Engineering an antibody Fv against ribosomal silencing factor RsfS

The target is ribosomal silencing factor RsfS from Verrucomicrobiota: MGPEAEIVMSEDQTEKMLRSCCEALNSKKAEDIKILKMGDMCSIADYFIIATGTSQPHLKALNRSLEASLKDIGAELLGKERYRPSDWAVTDAIDVVIHVFSREAREFYALESLWKDAESLDVSQFLNQEDAVSSEA

The starting Fv, with heavy and light chains each numbered sequentially, is: VH: EVQLVQSGAEVKKPGSSVKVSCKASGGTLRSYIISWVRQAPGQGLEWMGGIILLFGTANYAQKFQGRVTITADESTSTAYMELSSLRSEDTAVYYCARESVLKSENRDSWGQGTLVTVSS VL: NFMLTQPHSVSESPGKTVTISCTRSSGSIGRYEMYWYQQRPGSAPTTVIYRNNKRPSGVPDRFSGSIDSSSNSASLTISGLKTEDEADYYCQSKRLSRLLFVFGGGTKLTVL

Computed backbone of the complex, before any changes:
């Protein structure tokens, strides 16, 4: 594989991760799914996916679905501390980082405001036609 | 001006563990990466691992996998590095360093270093 | 897995220019960010170049960094050398999202 093949495979891997995560979140009824392209504003990820769960069991189900879907496509996940607040789950797939919050935690930590100038991508680009409607909360 | 203040020097026996602390005085760790770097006498800098505090995720250099754990306590603005199964070649100065997660910032800083001596 | 190779030592006279190289053994150097650190004896390192070619506040503009993709290397250039520049210099390759950083072996700069 030459340098251009590496670049194409890297972008292809990122798109696969975005699709896998959005499909997992949508199929488990996550609310208000947002994709931020971090660009030159963030040093620790290329993309954030931010979503809301409605209960502790829902947050856990979303997190399990994300991890399973990412493992299915061979993504590498960074290890987590055990003591993250129970109402904010993070799945770190290196270039793509997924944040699942309760509604209250999402507003309190205000992660979206820290990078408010980041480009928001249309979630429907990463879902099939049947799934795209539910991302509009 | 934020300073990283590390715990004091330690003398340890082979086979034991050491836990070094790194406190941000006058600031926070939340929007930062904390790295741990060591330097054996007369040797170069060696990156051991780091933690992204915003995510609560950590990664380690392959050489230290299984022996090092990096943690933090955001309420006290303190990061920790624990190295287990110590050997004489682990004698070194251990530094913590921080770096902002925001590309618009350059506010990295280093702790003063902590000498850990491993001898029988 | 990759290595960063620096010359073990370099020397140059005050007022002259020195360049310290840092060559990456595998993977394109352009996919990562290079940092340069100065360390004087008995002191913690300090950053003199971040994100390939940027200087922290307080670092003189006679320090500069560059990347050469064709040789897969980074360079630290110090012009107008002063005796106070005598120190060890380390390059470091970072991809912050990967949370995996690698130091070069270090270069001892002597100002004669």
């Amino acid at each position: 594989m030459g340098p251009e093949a590496e670049i194409v495979m890297s972008e292809d891997q990122t798109e696969k991760m975005l699709r896998s995560c959005c499909e997992a979140l949508n199929s488990k009824k996550a609310e208000d799914i947002k994709i931020l392209k971090m660009g030159d504003m963030c040093s620790i990820a290329d993309y954030f996916i931010i979503a809301t769960g409605t209960s502790q069991p829902h947050l856990k189900a979303l997190n399990r679905s994300l991890e399973a879907s990412l493992k299915d496509i061979g993504a590498e996940l960074l290890g987590k501390e055990r003591y993250r607040p129970s109402d904010w789950a993070v799945t770190d797939a290196i270039d793509v980082v997924i944040h699942v919050f309760s509604r209250e935690a999402r507003e309190f930590y205000a992660l979206e405001s820290l990078w408010k100038d980041a480009e928001s991508l249309d979630v429907s680009q990463f879902l099939n036609q049947e799934d795209a409607v539910s991302s509009e909360a | 001006e934020v300073q990283l203040v590390q715990s004091g020097a330690e003398v340890k026996k082979p086979g034991s563990s050491v836990k070094v602390s790194c406190k941000a005085s006058g600031g926070t760790l939340r929007s930062y990466i904390i790295s741990w770097v060591r330097q054996a006498p007369g040797q170069g800098l060696e990156w051991m691992g780091g933690i992204i505090l915003l995510f609560g995720t950590a990664n380690y250099a392959q050489k230290f996998q299984g022996r090092v754990t990096i943690t933090a306590d955001e309420s006290t603005s303190t990061a920790y590095m624990e190295l287990s199964s110590l050997r004489s070649e682990d004698t070194a100065v251990y530094y913590c360093a921080r770096e902002s997660v925001l590309k618009s910032e350059n506010r990295d800083s280093w702790g003063q270093g902590t000498l850990v001596t491993v001898s029988s | 897995n990759f290595m960063l190779t620096q010359p073990h030592s370099v020397s140059e006279s005050p007022g002259k220019t020195v360049t310290i190289s840092c060559t990456r053994s595998s993977g394109s150097i352009g996919r990562y960010e290079m940092y340069w650190y100065q360390q004087r004896p008995g002191s913690a390192p300090t950053t003199v170049i971040y994100r390939n070619n940027k200087r922290p506040s307080g670092v003189p503009d006679r320090f500069s960094g560059s990347i050469d993709s064709s040789s897969n290397s980074a360079s630290l250039t110090i012009s107008g050398l002063k005796t106070e520049d005598e120190a060890d210099y380390y390059c470091q390759s970072k991809r912050l999202s990967r949370l995996l950083f690698v130091f070069g072996g270090g270069t001892k700069l002597t100002v004669l």

All structures here are computed, so every effect on binding is a prediction rather than a measurement.

The first step is heavy L53K, in CDR-H2, where leucine makes a backbone hydrogen bond to target Arg84. Set against the starting design, the variant is predicted to be a far weaker binder. The lysine finds no lasting partner, although light Leu96 gains a contact with target Ile44. A charge here may unsettle the loop. The starting design remains the incumbent, the design on which the next swap is made.

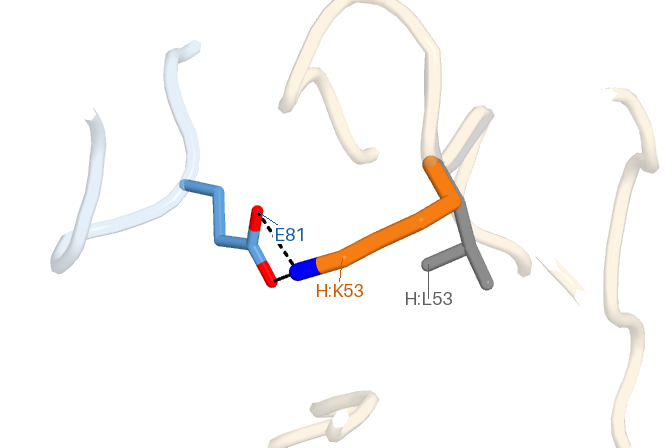
Heavy L53K near target Glu81, with the old side chain gray, the new one orange and the target's residues blue. Here and below, any dashes link polar atoms that lie close in one sampled model; the description keeps to bonds found in a majority of the models.

Next door, heavy L54D replaces a leucine that rests against target Leu111 and Trp115 and makes a backbone hydrogen bond to Arg84. As far as predicted binding goes, the swap is about neutral. Aspartate keeps the hydrogen bond and gives up the nonpolar contacts, which suggests that they contribute little in this design. The incumbent stays.

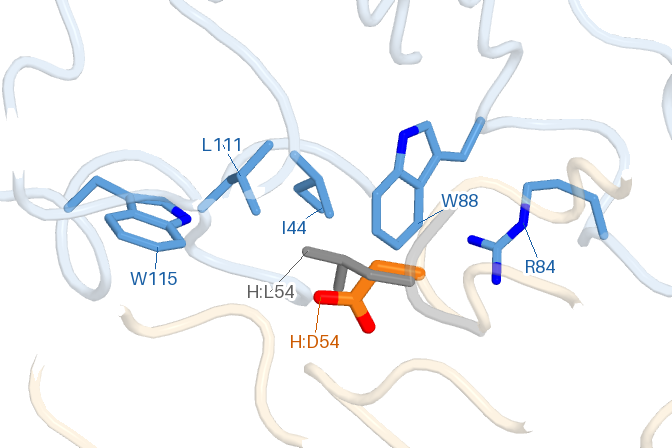
Heavy L54D with target Ile44, Arg84, Trp88, Leu111 and Trp115.

In CDR-L3, light R98V replaces an arginine that forms a salt bridge with target Glu76 and lies against Ile94. For modelled binding, this is detrimental. Valine touches target Leu78 and Ile94 but cannot pair with a carboxylate. The pose shifts, heavy Phe55 leaves target Val90, and heavy Gly56 and Thr57 lose hydrogen bonds to target Glu81 and Asp92, respectively. The salt bridge probably helps orient the Fv, and arginine is retained.

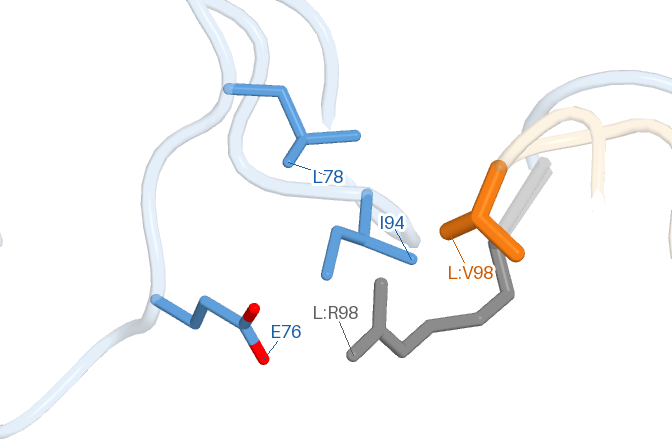
Light R98V with target Glu76, Leu78 and Ile94.

Consider heavy I52H, at an isoleucine that presses on target Ile44. Relative to the incumbent, predicted affinity is sharply lowered. Histidine still reaches that residue, while light Arg31 loses a salt bridge with target Glu6. The contacts hardly explain so large a drop, but a flat, polar ring may fit this aliphatic surface poorly. The swap is discarded.

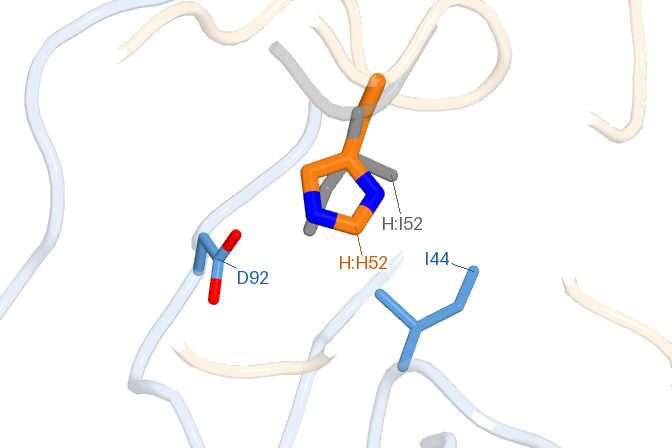
Heavy I52H with target Ile44 and Asp92.

Heavy A58N changes an alanine whose backbone hydrogen-bonds to the backbone of target Gly79. The computed result is a loss of binding. Asparagine instead touches and hydrogen-bonds to target Glu81, and the bridge from light Arg31 to target Glu6 again disappears. The new bond seems a poor trade for main-chain pairing, and alanine stays.

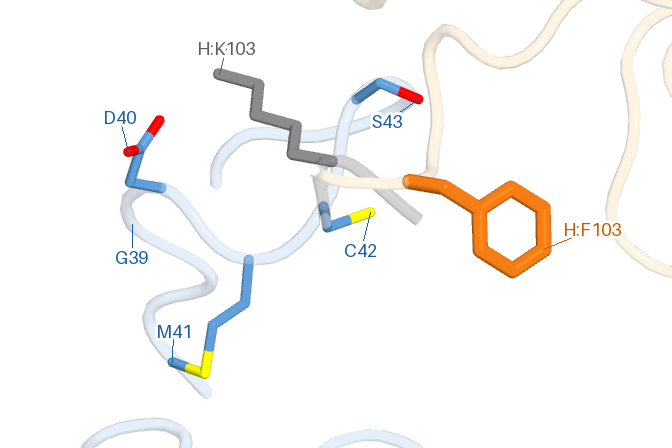
Heavy A58N with target Gly79, Lys80 and Glu81.

In CDR-H3, heavy K103F replaces a lysine that lies along target Asp40, Met41, Cys42 and Ser43, pairing backbone to backbone with Met41. Set against the incumbent, this variant is expected to bind far more weakly and is dropped. Its position on the target is too uncertain to assign contacts. A rigid ring may be unable to follow this loop as lysine does, or the charge may be missed.

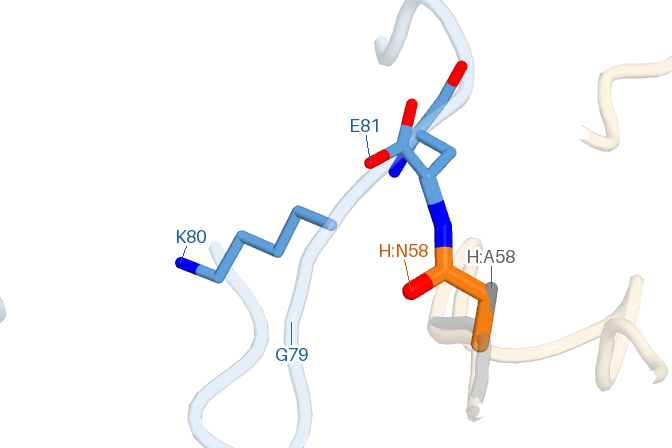
Heavy K103F, laid onto the incumbent's pose, beside target Gly39 through Ser43.

Heavy M would suit a different profile at the same site: the swap K103M puts a flexible, uncharged chain in place of the lysine that follows target Asp40 through Ser43. As far as modelled binding goes, it is strongly detrimental, and again no reliable placement emerges. Since both nonpolar replacements fail, length and flexibility seem insufficient, and the positive charge near target Asp40 may be what matters. Lysine stays.

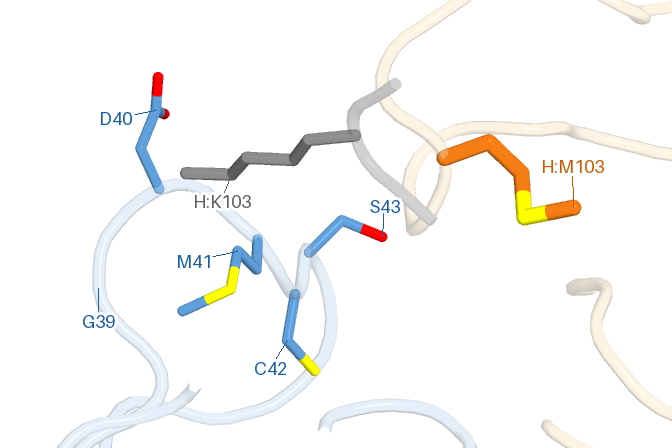
Heavy K103M, overlaid on the incumbent's pose, beside target Gly39 through Ser43.

Light S97R changes a CDR-L3 serine that touches target Ile44 and Ile94. For predicted binding, the swap is beneficial. Arginine keeps those contacts, adds target Ala45 and forms salt bridges with Asp46 and Asp95. Elsewhere, heavy Ile51 meets target Tyr83, while heavy Thr57 and light Leu96 stop packing against target Asp92 and Ser43, respectively. The gain probably comes from a side chain long enough to cross the nonpolar patch and bring a positive charge to the acidic residues beside it. This variant becomes the incumbent.

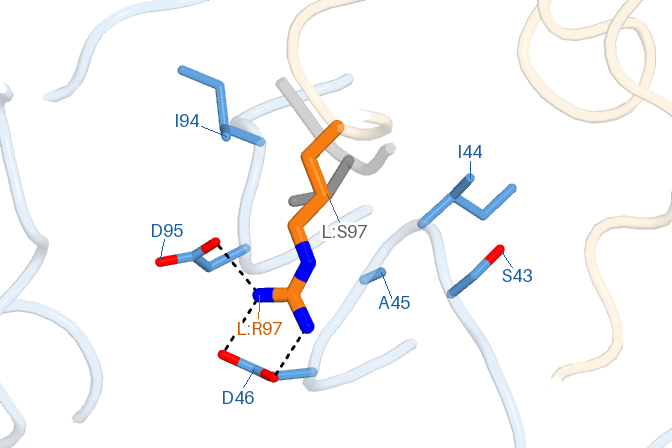
Light S97R with target Ser43, Ile44, Ala45, Asp46, Ile94 and Asp95.

Consider light R95S. This arginine pairs with target Asp95 in the starting design, but in the incumbent it only grazes target Glu6 and Ile7. Predicted affinity is neither clearly raised nor lowered. Serine makes no persistent contact, and heavy Leu54 and Thr57 lose hydrogen bonds to target Arg84 and Asp92. With light Arg97 now serving target Asp95, light Arg95 appears dispensable, but the swap is not carried forward.

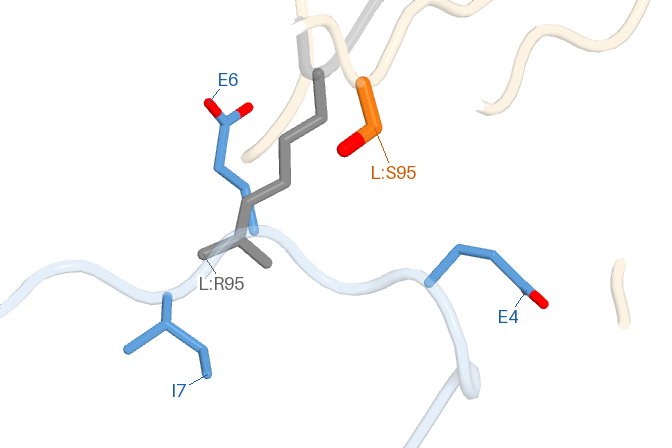
Light R95S with target Glu4, Glu6 and Ile7.

Heavy F55I replaces a phenylalanine whose ring sits among target Ile44, Phe48, Val90, Val97 and His99, a largely nonpolar patch built mostly from strands. The binding prediction is essentially no change. Isoleucine keeps only target Ile44 and Val97 from this set and adds a backbone hydrogen bond to Arg82. The ring's broad contact thus seems to bring little net benefit. The incumbent stands.

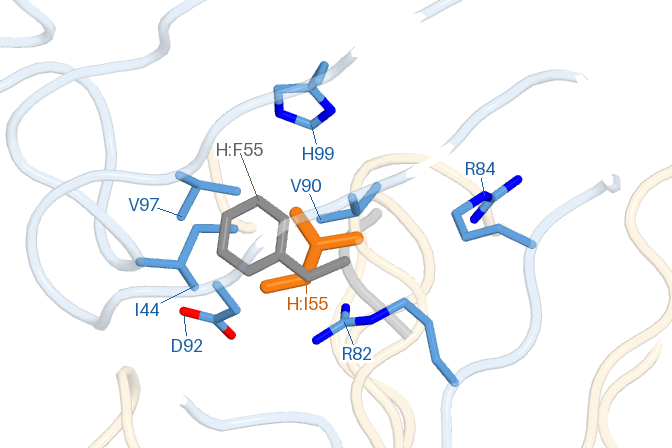
Heavy F55I with target Ile44, Arg82, Val90, Val97 and His99.

Heavy F55T exchanges the same ring, on the same patch, for a small polar side chain. Set against the incumbent, the variant is a stronger predicted binder. Threonine gives up the ring's packing and makes a backbone hydrogen bond to target Arg84. Heavy Leu54 loses its own bond to that residue but now reaches target Ile44, and heavy Arg30 settles against target Tyr109. A smaller residue may let its neighbors seat more favorably. This design, which also carries light S97R, becomes the incumbent.

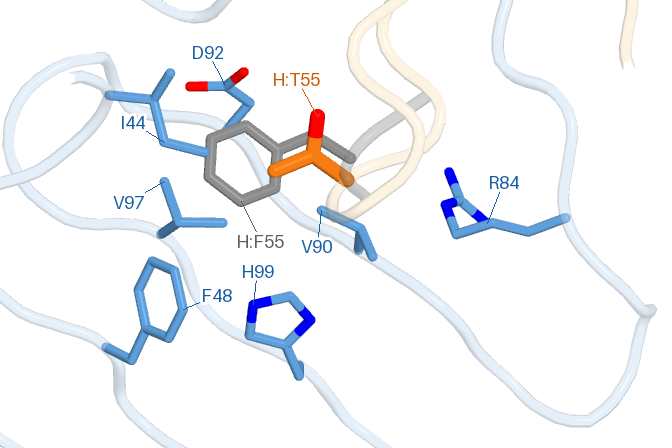
Heavy F55T with target Ile44, Phe48, Arg84, Val90, Val97 and His99.

Heavy G56L adds a side chain where glycine only brushes target Glu81 through Arg84. As far as computed binding goes, this step is detrimental. Leucine does lean on target Arg84, so the contacts do not explain the loss. The CDR-H2 turn may need a backbone shape that glycine adopts more easily. Glycine is kept.

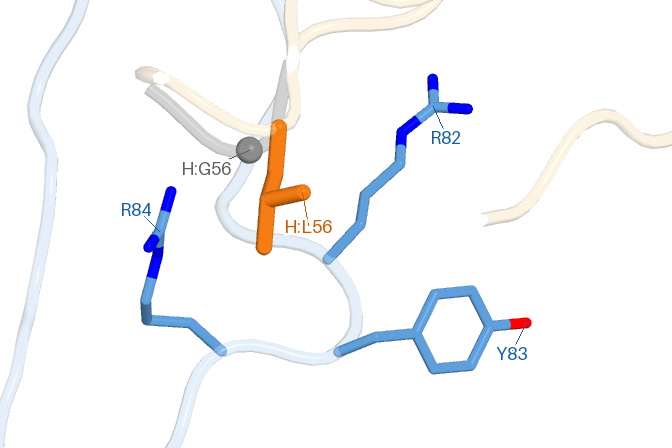
Heavy G56L with target Arg82, Tyr83 and Arg84.

In CDR-L1, light R31Y replaces an arginine that now rests on target Pro3. For predicted binding, the swap is roughly neutral. Tyrosine touches target Pro3 and Glu6, suggesting that extra packing near the target's amino terminus is worth little. The incumbent is unchanged.

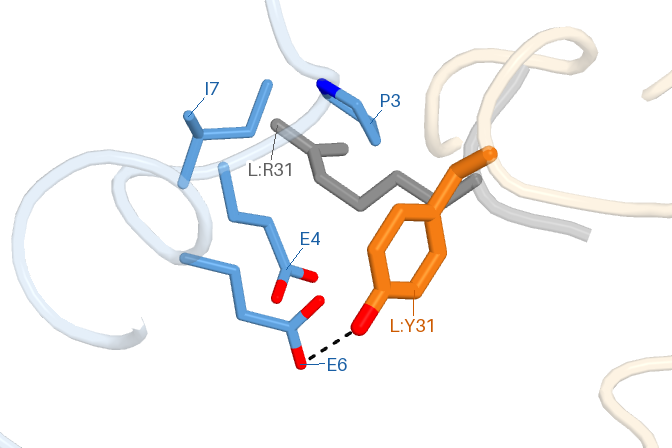
Light R31Y with target Pro3, Glu4, Glu6 and Ile7.

Consider heavy T55Y, at the threonine with a backbone hydrogen bond to target Arg84. Relative to the incumbent, modelled affinity is lowered. Tyrosine recovers the ring contacts with target Ile44, Phe48, Val90, Val97 and His99, but the hydrogen bond goes and heavy Leu54 parts from target Ile44. Filling the patch from this position seems to cost more than it returns, and threonine stays.

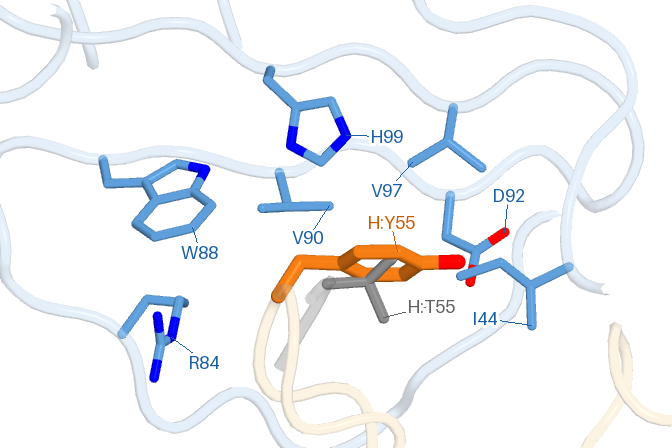
Heavy T55Y with target Ile44, Arg84, Val90, Val97 and His99.

Heavy T55L puts an aliphatic side chain in place of that threonine, still bonded to target Arg84. The prediction is a loss of binding, and the swap is set aside. Leucine touches target Ile44 and Val97 without the hydrogen bond. Heavy Leu54 and Leu102 gain target Trp88 and Leu114, respectively, but heavy Leu54 again loses target Ile44. Of the residues tried at heavy position 55, only threonine allows that neighboring contact, which may explain its advantage over the larger ones.

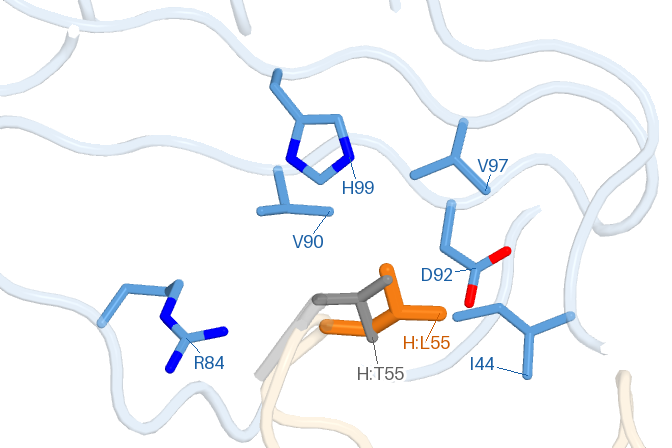
Heavy T55L with target Ile44, Arg84, Val90, Val97 and His99.

The best design combines light S97R with heavy F55T. Its interface is modelled with confidence, and it is predicted to bind far better than the starting Fv.

Its sequence is: VH: EVQLVQSGAEVKKPGSSVKVSCKASGGTLRSYIISWVRQAPGQGLEWMGGIILLTGTANYAQKFQGRVTITADESTSTAYMELSSLRSEDTAVYYCARESVLKSENRDSWGQGTLVTVSS VL: NFMLTQPHSVSESPGKTVTISCTRSSGSIGRYEMYWYQQRPGSAPTTVIYRNNKRPSGVPDRFSGSIDSSSNSASLTISGLKTEDEADYYCQSKRLRRLLFVFGGGTKLTVL

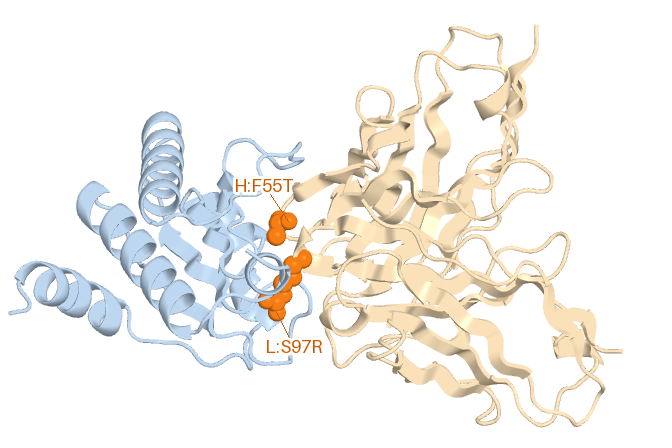
The final complex, with the target pale blue, the binder pale orange, and the side chains from heavy F55T and light S97R as orange spheres.

The predictions favor a binder that surrounds target Ile44 with nonpolar surface and meets the nearby acidic residues with positive charge. Heavy Ile52, Leu54 and Val101 supply the packing, and the latter two join heavy Leu102 against target Trp115. Light Arg97 pairs with target Asp46 and Asp95, light Arg98 pairs with target Glu76, and heavy Lys103 follows the target loop from Asp40 to Ser43, where CDR-H3 also makes main-chain hydrogen bonds. In CDR-H2, the preferred pattern is leucine at heavy 53 and small residues further on: threonine at 55, glycine at 56 and alanine at 58.

The changes to avoid, by the same predictions, are nonpolar replacements for heavy Lys103 or light Arg98, histidine at heavy 52, lysine at heavy 53, and added bulk at heavy 55, 56 or 58. Light positions 31 and 95 appear more tolerant. On this surface, complementary charge and a well-seated loop are expected to do more for binding than a side chain that simply touches more of the target.